A tryptophan near the N-terminus offered its broad indole ring at one end of the binding site on this target, a putative PadR family transcriptional regulator from Austwickia chelonae.

Target sequence: MFMKSGEYPEGWERVFLSYVTLRLLVTYPDDGNAVMTRLRNVGYRDLESSALYPLLKKMEKDGLITYQWGMPDQGPARRIFSLTDRGLEQVTRATERLNSVLSAMPFGEDESMGY

The starting design, a 67-residue minibinder: MSNKPYGAKFVKDMLEAADKEGLLSEEEYKKLKKLVEAIEKTEGKDYEKTKKLQNEFFELVFKILMQ

Structure prediction before any mutation:
């Protein structure tokens, strides 16, 4: 089930959130607040920092993402997350596999004149 | 009986598609098949148990696909 306000994702939803996060970082690196906004825009509307930042920390520990400190002229330093080579390989492979499974599932075969 | 969309059909189709595409080891297929069979036994009888088993199935499948 999709996450509701303040709810911490578990099980398959956490696995899928990790996948979507990797997909967003394929296009460009970003800080945690920007990643959260982008995740909200693709459907995680009630995502909170208390759910996202532990996930980012775990993904870093697993070697899928890394960060560098961004030091803007104004405001506080921010972590800028990007994919590692391992993270890019994992998300690319996962995308290919997911596409293969979805393409192989029957579309309407049970709904054709099956009566 | 007919292929009802209730509970078991989607997960069974996903398991067979993943197997057809060569994405599962023999051990992984057996684990997922046991989950599908458990879902088949509980659907229509214990909704909460069926939903829990479906979530376990999806978690395992997505972990396999995302390795």
């Amino acid at each position: 089930m999709f996450m509701k306000s303040g709810e911490y994702p578990e099980g398959w939803e956490r696995v899928f959130l990790s996948y979507v996060t990797l997909r967003l970082l394929v296009t460009y690196p970003d800080d945690g607040n920007a990643v959260m906004t982008r995740l909200r825009n693709v459907g995680y509307r009630d995502l909170e920092s208390s759910a996202l930042y532990p996930l980012l920390k775990k993904m870093e520990k697993d070697g899928l993402i890394t960060y560098q400190w961004g030091m803007p002229d104004q405001g506080p330093a921010r972590r800028i997350f990007s994919l590692t080579d391992r993270g890019l390989e994992q998300v690319t492979r996962a995308t290919e596999r997911l596409n293969s499974v979805l393409s192989a599932m029957p579309f309407g075969e049970d709904e054709s004149m099956g009566y | 009986m007919s292929n009802k969309p209730y509970g078991a059909k989607f997960v069974k189709d996903m398991l067979e598609a993943a197997d057809k595409e060569g994405l599962l080891s023999e051990e992984e297929y057996k684990k997922l098949k046991k989950l599908v069979e458990a879902i088949e036994k509980t659907e229509g009888k214990d909704y909460e148990k069926t939903k829990k088993l479906q979530n376990e199935f999806f978690e395992l499948v997505f972990k396999i696909l995302m390795q």

All structures and binding effects were computed, not measured. The binder's helix 3 lay against that tryptophan, the target's Trp12, and reached across to Arg97 and Val101 on another target helix. Binder helix 1 covered the target's Val101, Ala104, Met105 and Pro106. A script chose the substitutions, and each variant was compared with the baseline, the best design up to that point.

The first variant combined Phe58Leu, Glu59Val and Ile64Gln in helix 3. Phe58 had rested on the target's Trp12, Glu59 on Gly11 and Trp12, and the Ile64 backbone had hydrogen-bonded to Arg97. These substitutions yielded a looser predicted binder. All those contacts survived, and binder Asn55 added a hydrogen bond to the Trp12 backbone, so the contacts did not explain the loss.

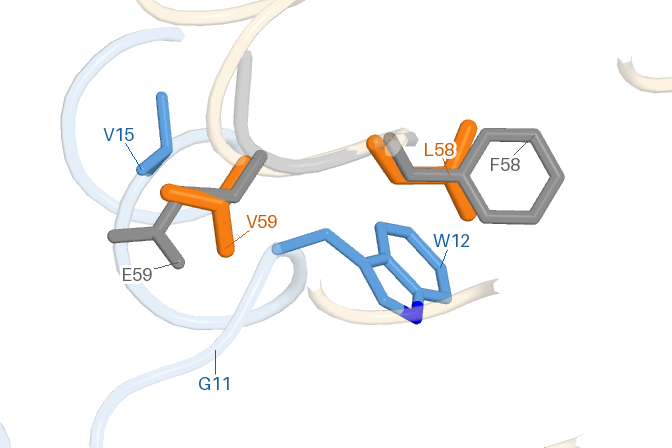
Glu59Val and Phe58Leu beside target Gly11, Trp12 and Val15, with old side chains gray, new ones orange and target residues blue. Here and below, any dashes link polar atoms that lie close in one sampled model; the text follows the consensus of the predictions, so the two can differ.

Asp13Asn, Glu21Lys and Ile64Thr came next. In helix 1, Asp13 had touched the target's Pro106, and Glu21 its Ser100 and Ala104, while Ile64 made the backbone bond to Arg97. Predicted affinity diminished versus the baseline. Asn13 and Thr64 kept their partners, but Lys21 let go of Ala104. Removing two negative charges and adding a positive one may have mattered, though no single substitution could be blamed.

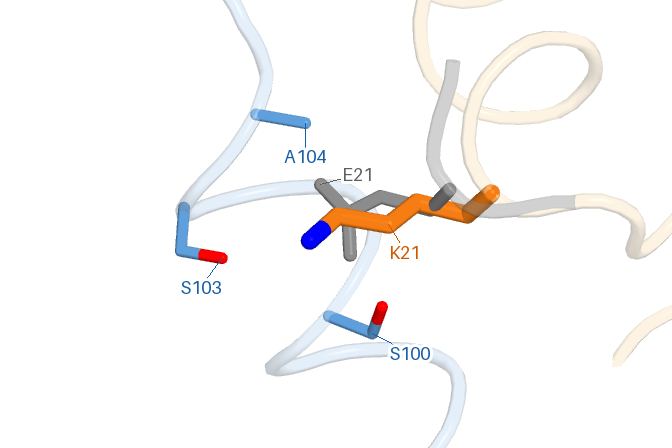
Glu21Lys beside target Ser100, Ser103 and Ala104.

Asp13Ser, Glu59Ser and Gln67Ser placed serines where the binder had met the target's Pro106, its Gly11 and Trp12, and, through a backbone hydrogen bond, its Arg93. The computed result was a loss relative to the baseline. Ser13 only grazed Met105 and Pro106, and Ser59 no longer reached Trp12. Ser67 added a backbone bond to Arg97 and binder Phe62 picked up Val15, but these apparently could not offset the shorter side chains.

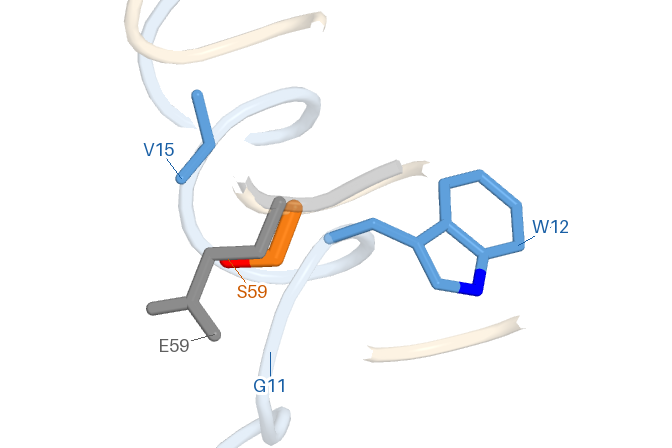
Glu59Ser beside target Gly11, Trp12 and Val15.

Another variant carried Met14Lys, Glu21Trp and Met66Phe. Met14 had lain on the target's Met105, Glu21 on Ser100 and Ala104, and Met66 on Val15 and Tyr19, with a backbone bond to Gln90. The set yielded a much looser modelled binder, and no reliable complex emerged. A charge against the nonpolar Met105 was a plausible cause, as was crowding by either new ring.

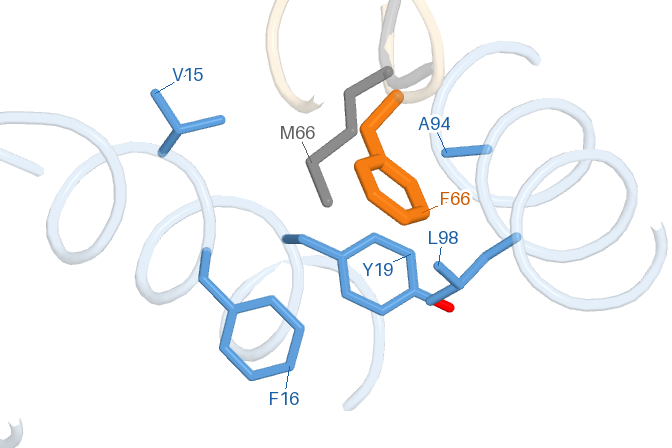
Met66Phe, laid onto the baseline's pose, among target Val15, Phe16, Tyr19, Ala94 and Leu98.

Of the residues replaced by Asn3Gln, Lys9Gln and Phe10Tyr, only Phe10 in helix 1 had a steady partner, the target's Met105. Affinity was predicted to fall below the baseline's. Tyr10 still lay on Met105, and neither glutamine engaged the target. The added hydroxyl may have suited this nonpolar patch poorly, but the contacts showed no clear cause.

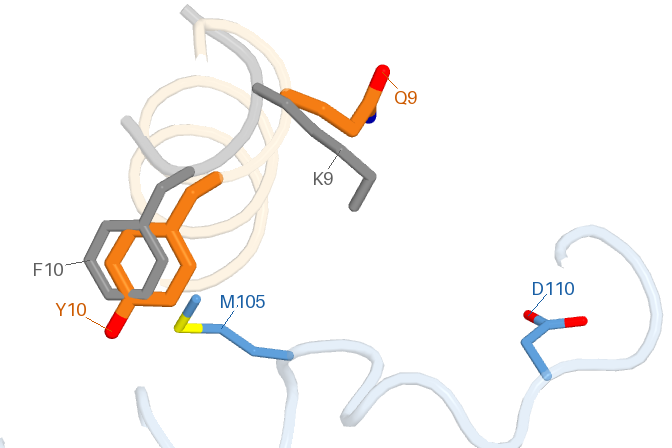
Phe10Tyr and Lys9Gln near target Met105 and Asp110.

Asp13Gln, Asn55Tyr and Glu59Asp altered the residue on the target's Pro106 and two that bordered its Trp12. Modelled binding showed a loss against the baseline. Gln13 kept Pro106, and Tyr55 touched Pro9 and Trp12 and bonded to the Trp12 backbone, but the shorter Asp59 made only glancing contact. The binder shifted, its Phe62 trading Trp12 for Phe16 and its Ala17 leaving Met105. The new tyrosine contacts may have come at the expense of the overall fit.

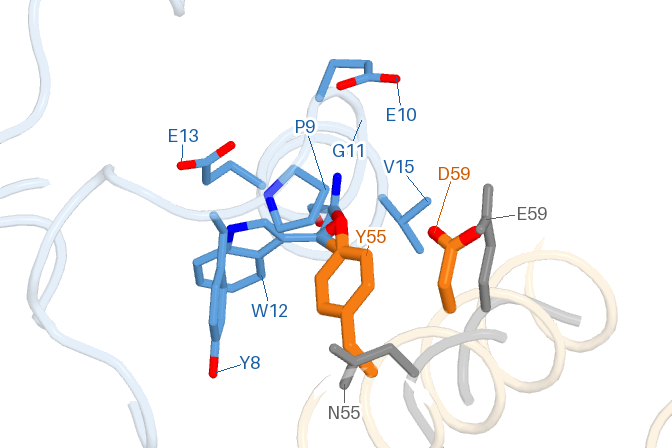
Asn55Tyr and Glu59Asp near target Pro9, Gly11, Trp12 and Val15.

Lys9Ser, Asn55Phe and Leu65Pro were tried together. Lys9 had no lasting contact, Asn55 sat on the target's Trp12, and Leu65 nestled among Arg97, Leu98 and Val101. The variant was expected to bind far more loosely and could not be placed with confidence. Proline was the likeliest culprit, since it lacks the amide hydrogen a helix needs and would remove leucine's nonpolar bulk.

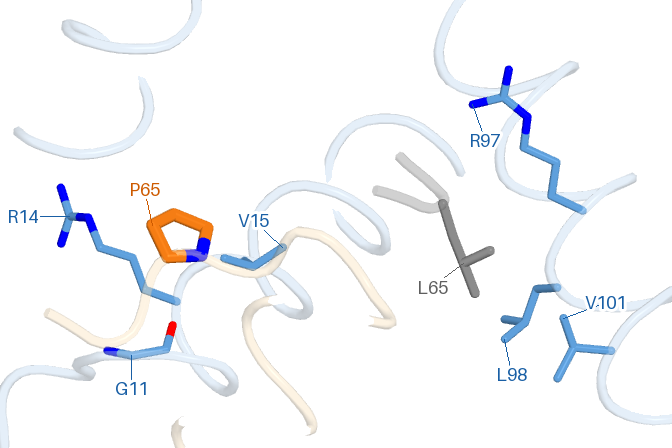
Leu65Pro, laid onto the baseline's pose, near target Arg97, Leu98 and Val101.

Glu21Asp, Phe62Val and Lys63Ala shortened three side chains, which had covered the target's Ser100 and Ala104, its Trp12, and its Val15, respectively. Predicted affinity dropped sharply, and the binding mode became uncertain. Trimming all three probably left too little buried surface, and valine and aspartate also favor helices less than the residues they replaced.

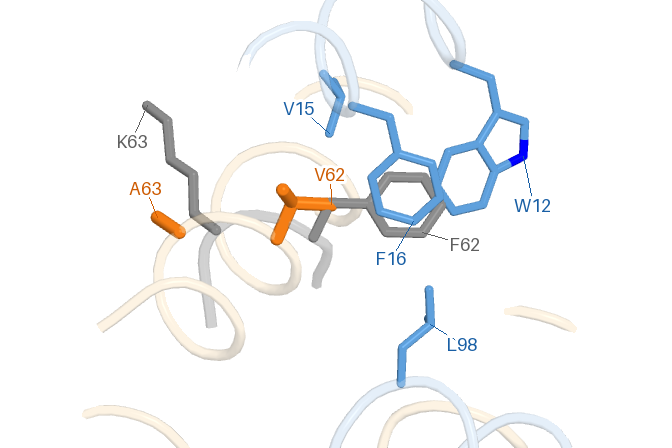
Phe62Val and Lys63Ala near target Trp12, Val15, Phe16 and Leu98.

Asn55Asp, Ile64Arg and Leu65Met all fell in helix 3, at the contact with the target's Trp12, the backbone bond to Arg97, and the patch of Arg97, Leu98 and Val101. Computed binding lost ground to the baseline. Asp55 scarcely reached Trp12. Arg64 kept the backbone bond, Met65 kept its partners and added a backbone bond to Arg97, and binder Phe62 and Met66 gained packing on Val15 and Gln90. Weaker coverage of Trp12, or a positive charge near Arg97, may have outweighed those additions.

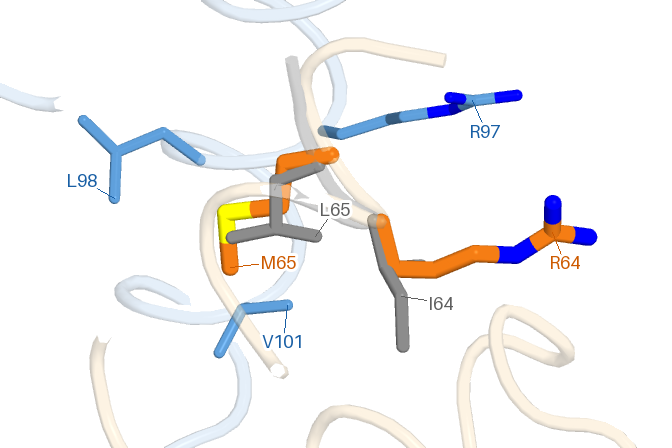
Leu65Met and Ile64Arg beside target Arg97, Leu98 and Val101.

Met14Phe, Leu23Tyr and Met66Leu followed. Met14 had touched the target's Met105, Leu23 in the loop after helix 1 had touched Arg97, and Met66 had covered Val15 and Tyr19. They yielded a tighter predicted binder, which became the baseline. Phe14 spanned Val101 and Met105, while Tyr23 lay along Arg97, Ser100 and Val101 and hydrogen-bonded to Ser100. Leu66 settled on Phe16, Tyr19 and Ala94, keeping the backbone bond to Gln90, and binder Phe62 gained Phe16. Fuller packing probably helped, though the credit could not be divided.

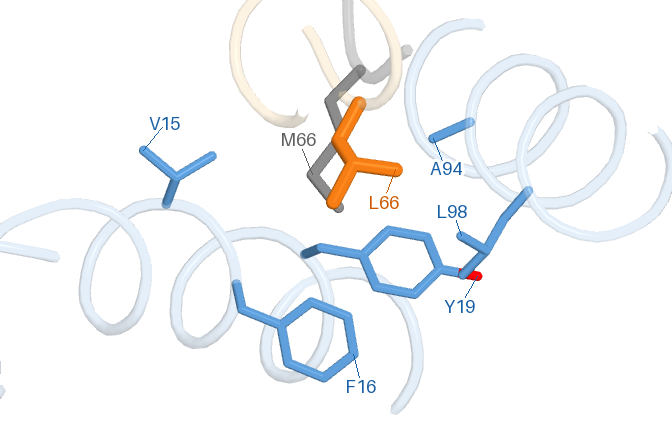
Met66Leu among target Val15, Phe16, Tyr19, Ala94 and Leu98.

On that background came Tyr6Pro, Lys9Arg and Phe58Met. Tyr6, in the N-terminal loop, had no steady partner, Lys9 brushed the target's Pro106, and Phe58 rested on Trp12. Predicted affinity improved over the baseline, and all three were carried forward. Pro6 met the target's C-terminal Tyr115, Arg9 skimmed Gly114 and Tyr115, and binder Asp13 hydrogen-bonded to Tyr115. Met58 stayed on Trp12. Catching the target's tail may have contributed, as may a stiffer binder loop.

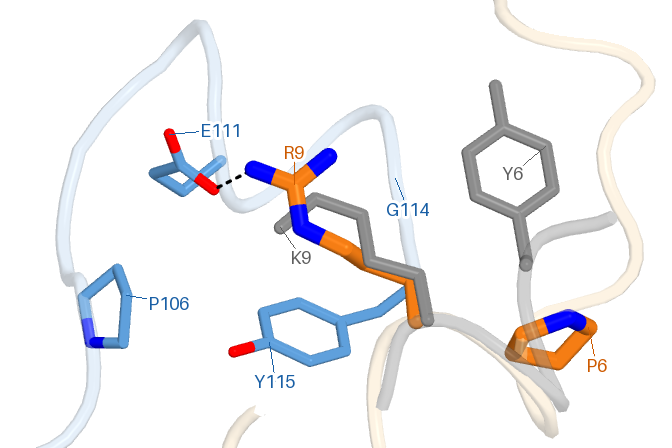
Lys9Arg and Tyr6Pro near target Pro106, Glu111, Gly114 and Tyr115.

The next variant held Met1Asn, Met58Leu and Phe62Leu. Met1 had stayed clear of the target, Met58 lay on its Trp12, and Phe62 by then touched Trp12, Val15 and Phe16. The modelled result was a gain, making this the new baseline. Asn1 remained free, both leucines packed on Trp12 alone, and the bond from binder Asp13 to Tyr115 disappeared. Fewer contacts could not account for a gain, but helix-friendly leucines may have fitted the indole more comfortably. Leu58 had also appeared in the first variant, so its effect there may have depended on the accompanying substitutions.

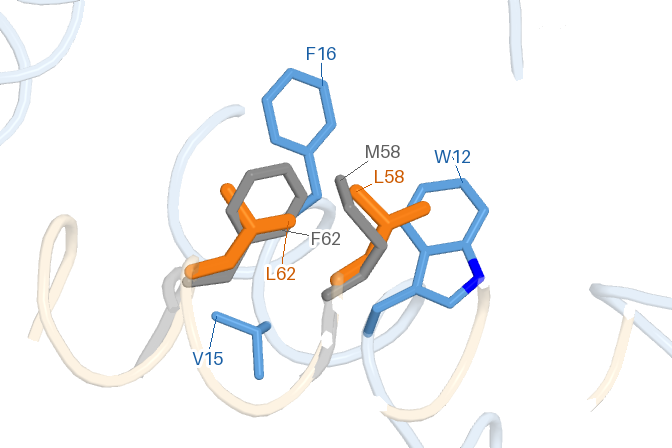
Phe62Leu and Met58Leu beside target Trp12, Val15 and Phe16.

Lys4Phe, Lys20Ala and Glu21Lys replaced two lysines without steady contacts and the glutamate on the target's Ser100 and Ala104. They yielded a binder predicted to be about equivalent to the baseline, which stayed in place. Phe4 and Ala20 found no partner, and Lys21 hydrogen-bonded to Ser100 but left Ala104. Binder Phe10 and Asp13 engaged Tyr115 and Phe14 reached Leu102, while Ala17 lost Val101 and Met105 and Leu65 lost Val101. The gains and losses seemingly cancelled.

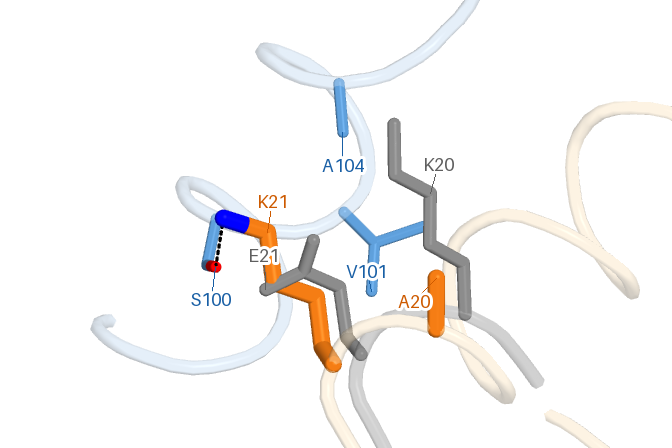
Glu21Lys and Lys20Ala near target Ser100, Val101 and Ala104.

Lys4Phe was also combined with Asp13Ser and Ala18Ser. Lys4 had been free, Asp13 sat on the target's Pro106, and Ala18 in helix 1 sat on Val101. Computed affinity fell far below the baseline's. Phe4 reached Trp12, but Ser13 made only faint contact with Met105 and Pro106, as did Ser18 with Val101. Two small polar residues probably loosened helix 1 from this nonpolar stretch.

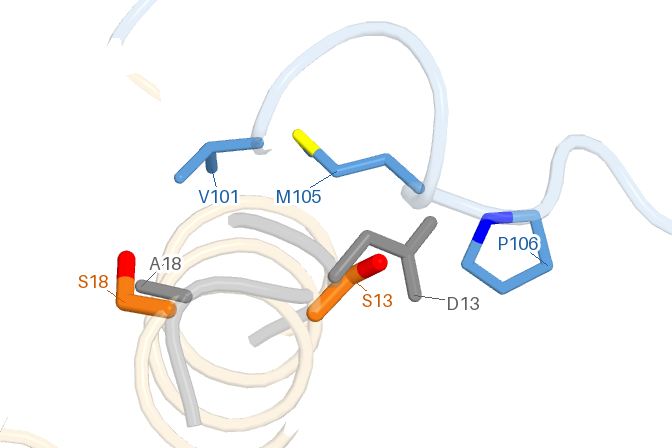
Asp13Ser and Ala18Ser near target Val101, Met105 and Pro106.

Lys4Phe and Ala18Ser were then joined by Pro5Val, with Asp13 retained. Of the old residues only Ala18 had a steady contact, with the target's Val101. The predicted result was rough parity, and the baseline was kept. Phe4 and Val5 stayed off the target, and Ser18 again only grazed Val101. This pointed to Asp13Ser as the main cost in the previous variant, although Pro5Val also distinguished the two.

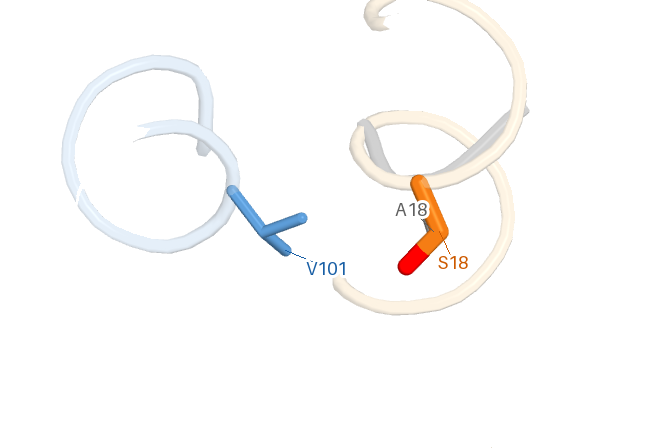
Ala18Ser beside target Val101.

Arg9Met, Leu65Tyr and Leu66Tyr replaced an arginine that no longer had a steady contact and two leucines, one on the target's Val101 and the other on Tyr19 and Ala94. They yielded a far looser predicted binder with no dependable placement. Two tyrosines were probably too bulky for the space between the target's helices.

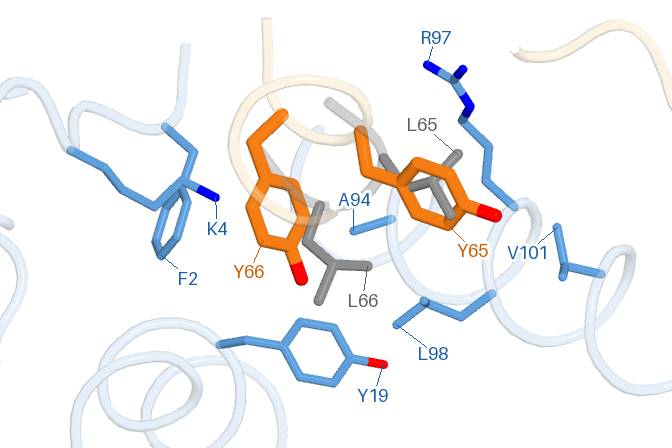
Leu66Tyr and Leu65Tyr, laid onto the baseline's pose, near target Tyr19, Ala94, Arg97, Leu98 and Val101.

The best design overall carried Met1Asn, Tyr6Pro, Lys9Arg, Met14Phe, Leu23Tyr, Phe58Leu, Phe62Leu and Met66Leu. It was predicted to bind far better than the starting design, through a confidently modelled interface.

Final sequence: NSNKPPGARFVKDFLEAADKEGYLSEEEYKKLKKLVEAIEKTEGKDYEKTKKLQNEFLELVLKILLQ

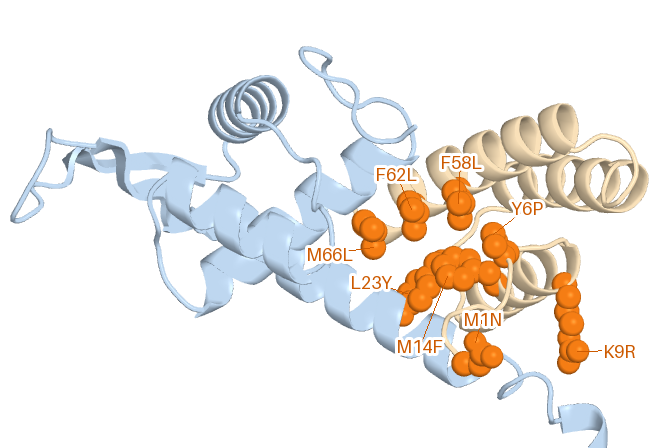
The whole final complex, with the target pale blue, the binder pale orange and side chains that differ from the start as orange spheres.

The predictions favored nonpolar coverage of two target patches, with the caveat that substitutions were always tested in groups. Around the target's Trp12, they favored leucines at binder positions 58 and 62, flanked by Asn55 and Glu59, with Lys63 on Val15. Along the target's Val101 to Pro106, they favored phenylalanines at binder positions 10 and 14, alanine at 17, and aspartate at 13, which was never replaced without a predicted loss. Between the patches, the preferred residues were leucines at binder positions 65 and 66 and a tyrosine at 23, whose ring could lie along the target's Arg97 and Val101 while it bonded to Ser100. The target's Arg93 and Arg97 were held through the binder's backbone at positions 67 and 64.

The largest predicted losses came in variants with proline at binder position 65, aromatic rings at 65 or 66, lysine at 14, valine at 62, or serine at 13, making these the choices to avoid. Extra hydrogen bonds were no guarantee of a predicted gain, and the models appeared to prefer side chains sized to cover the target's nonpolar surface without crowding it.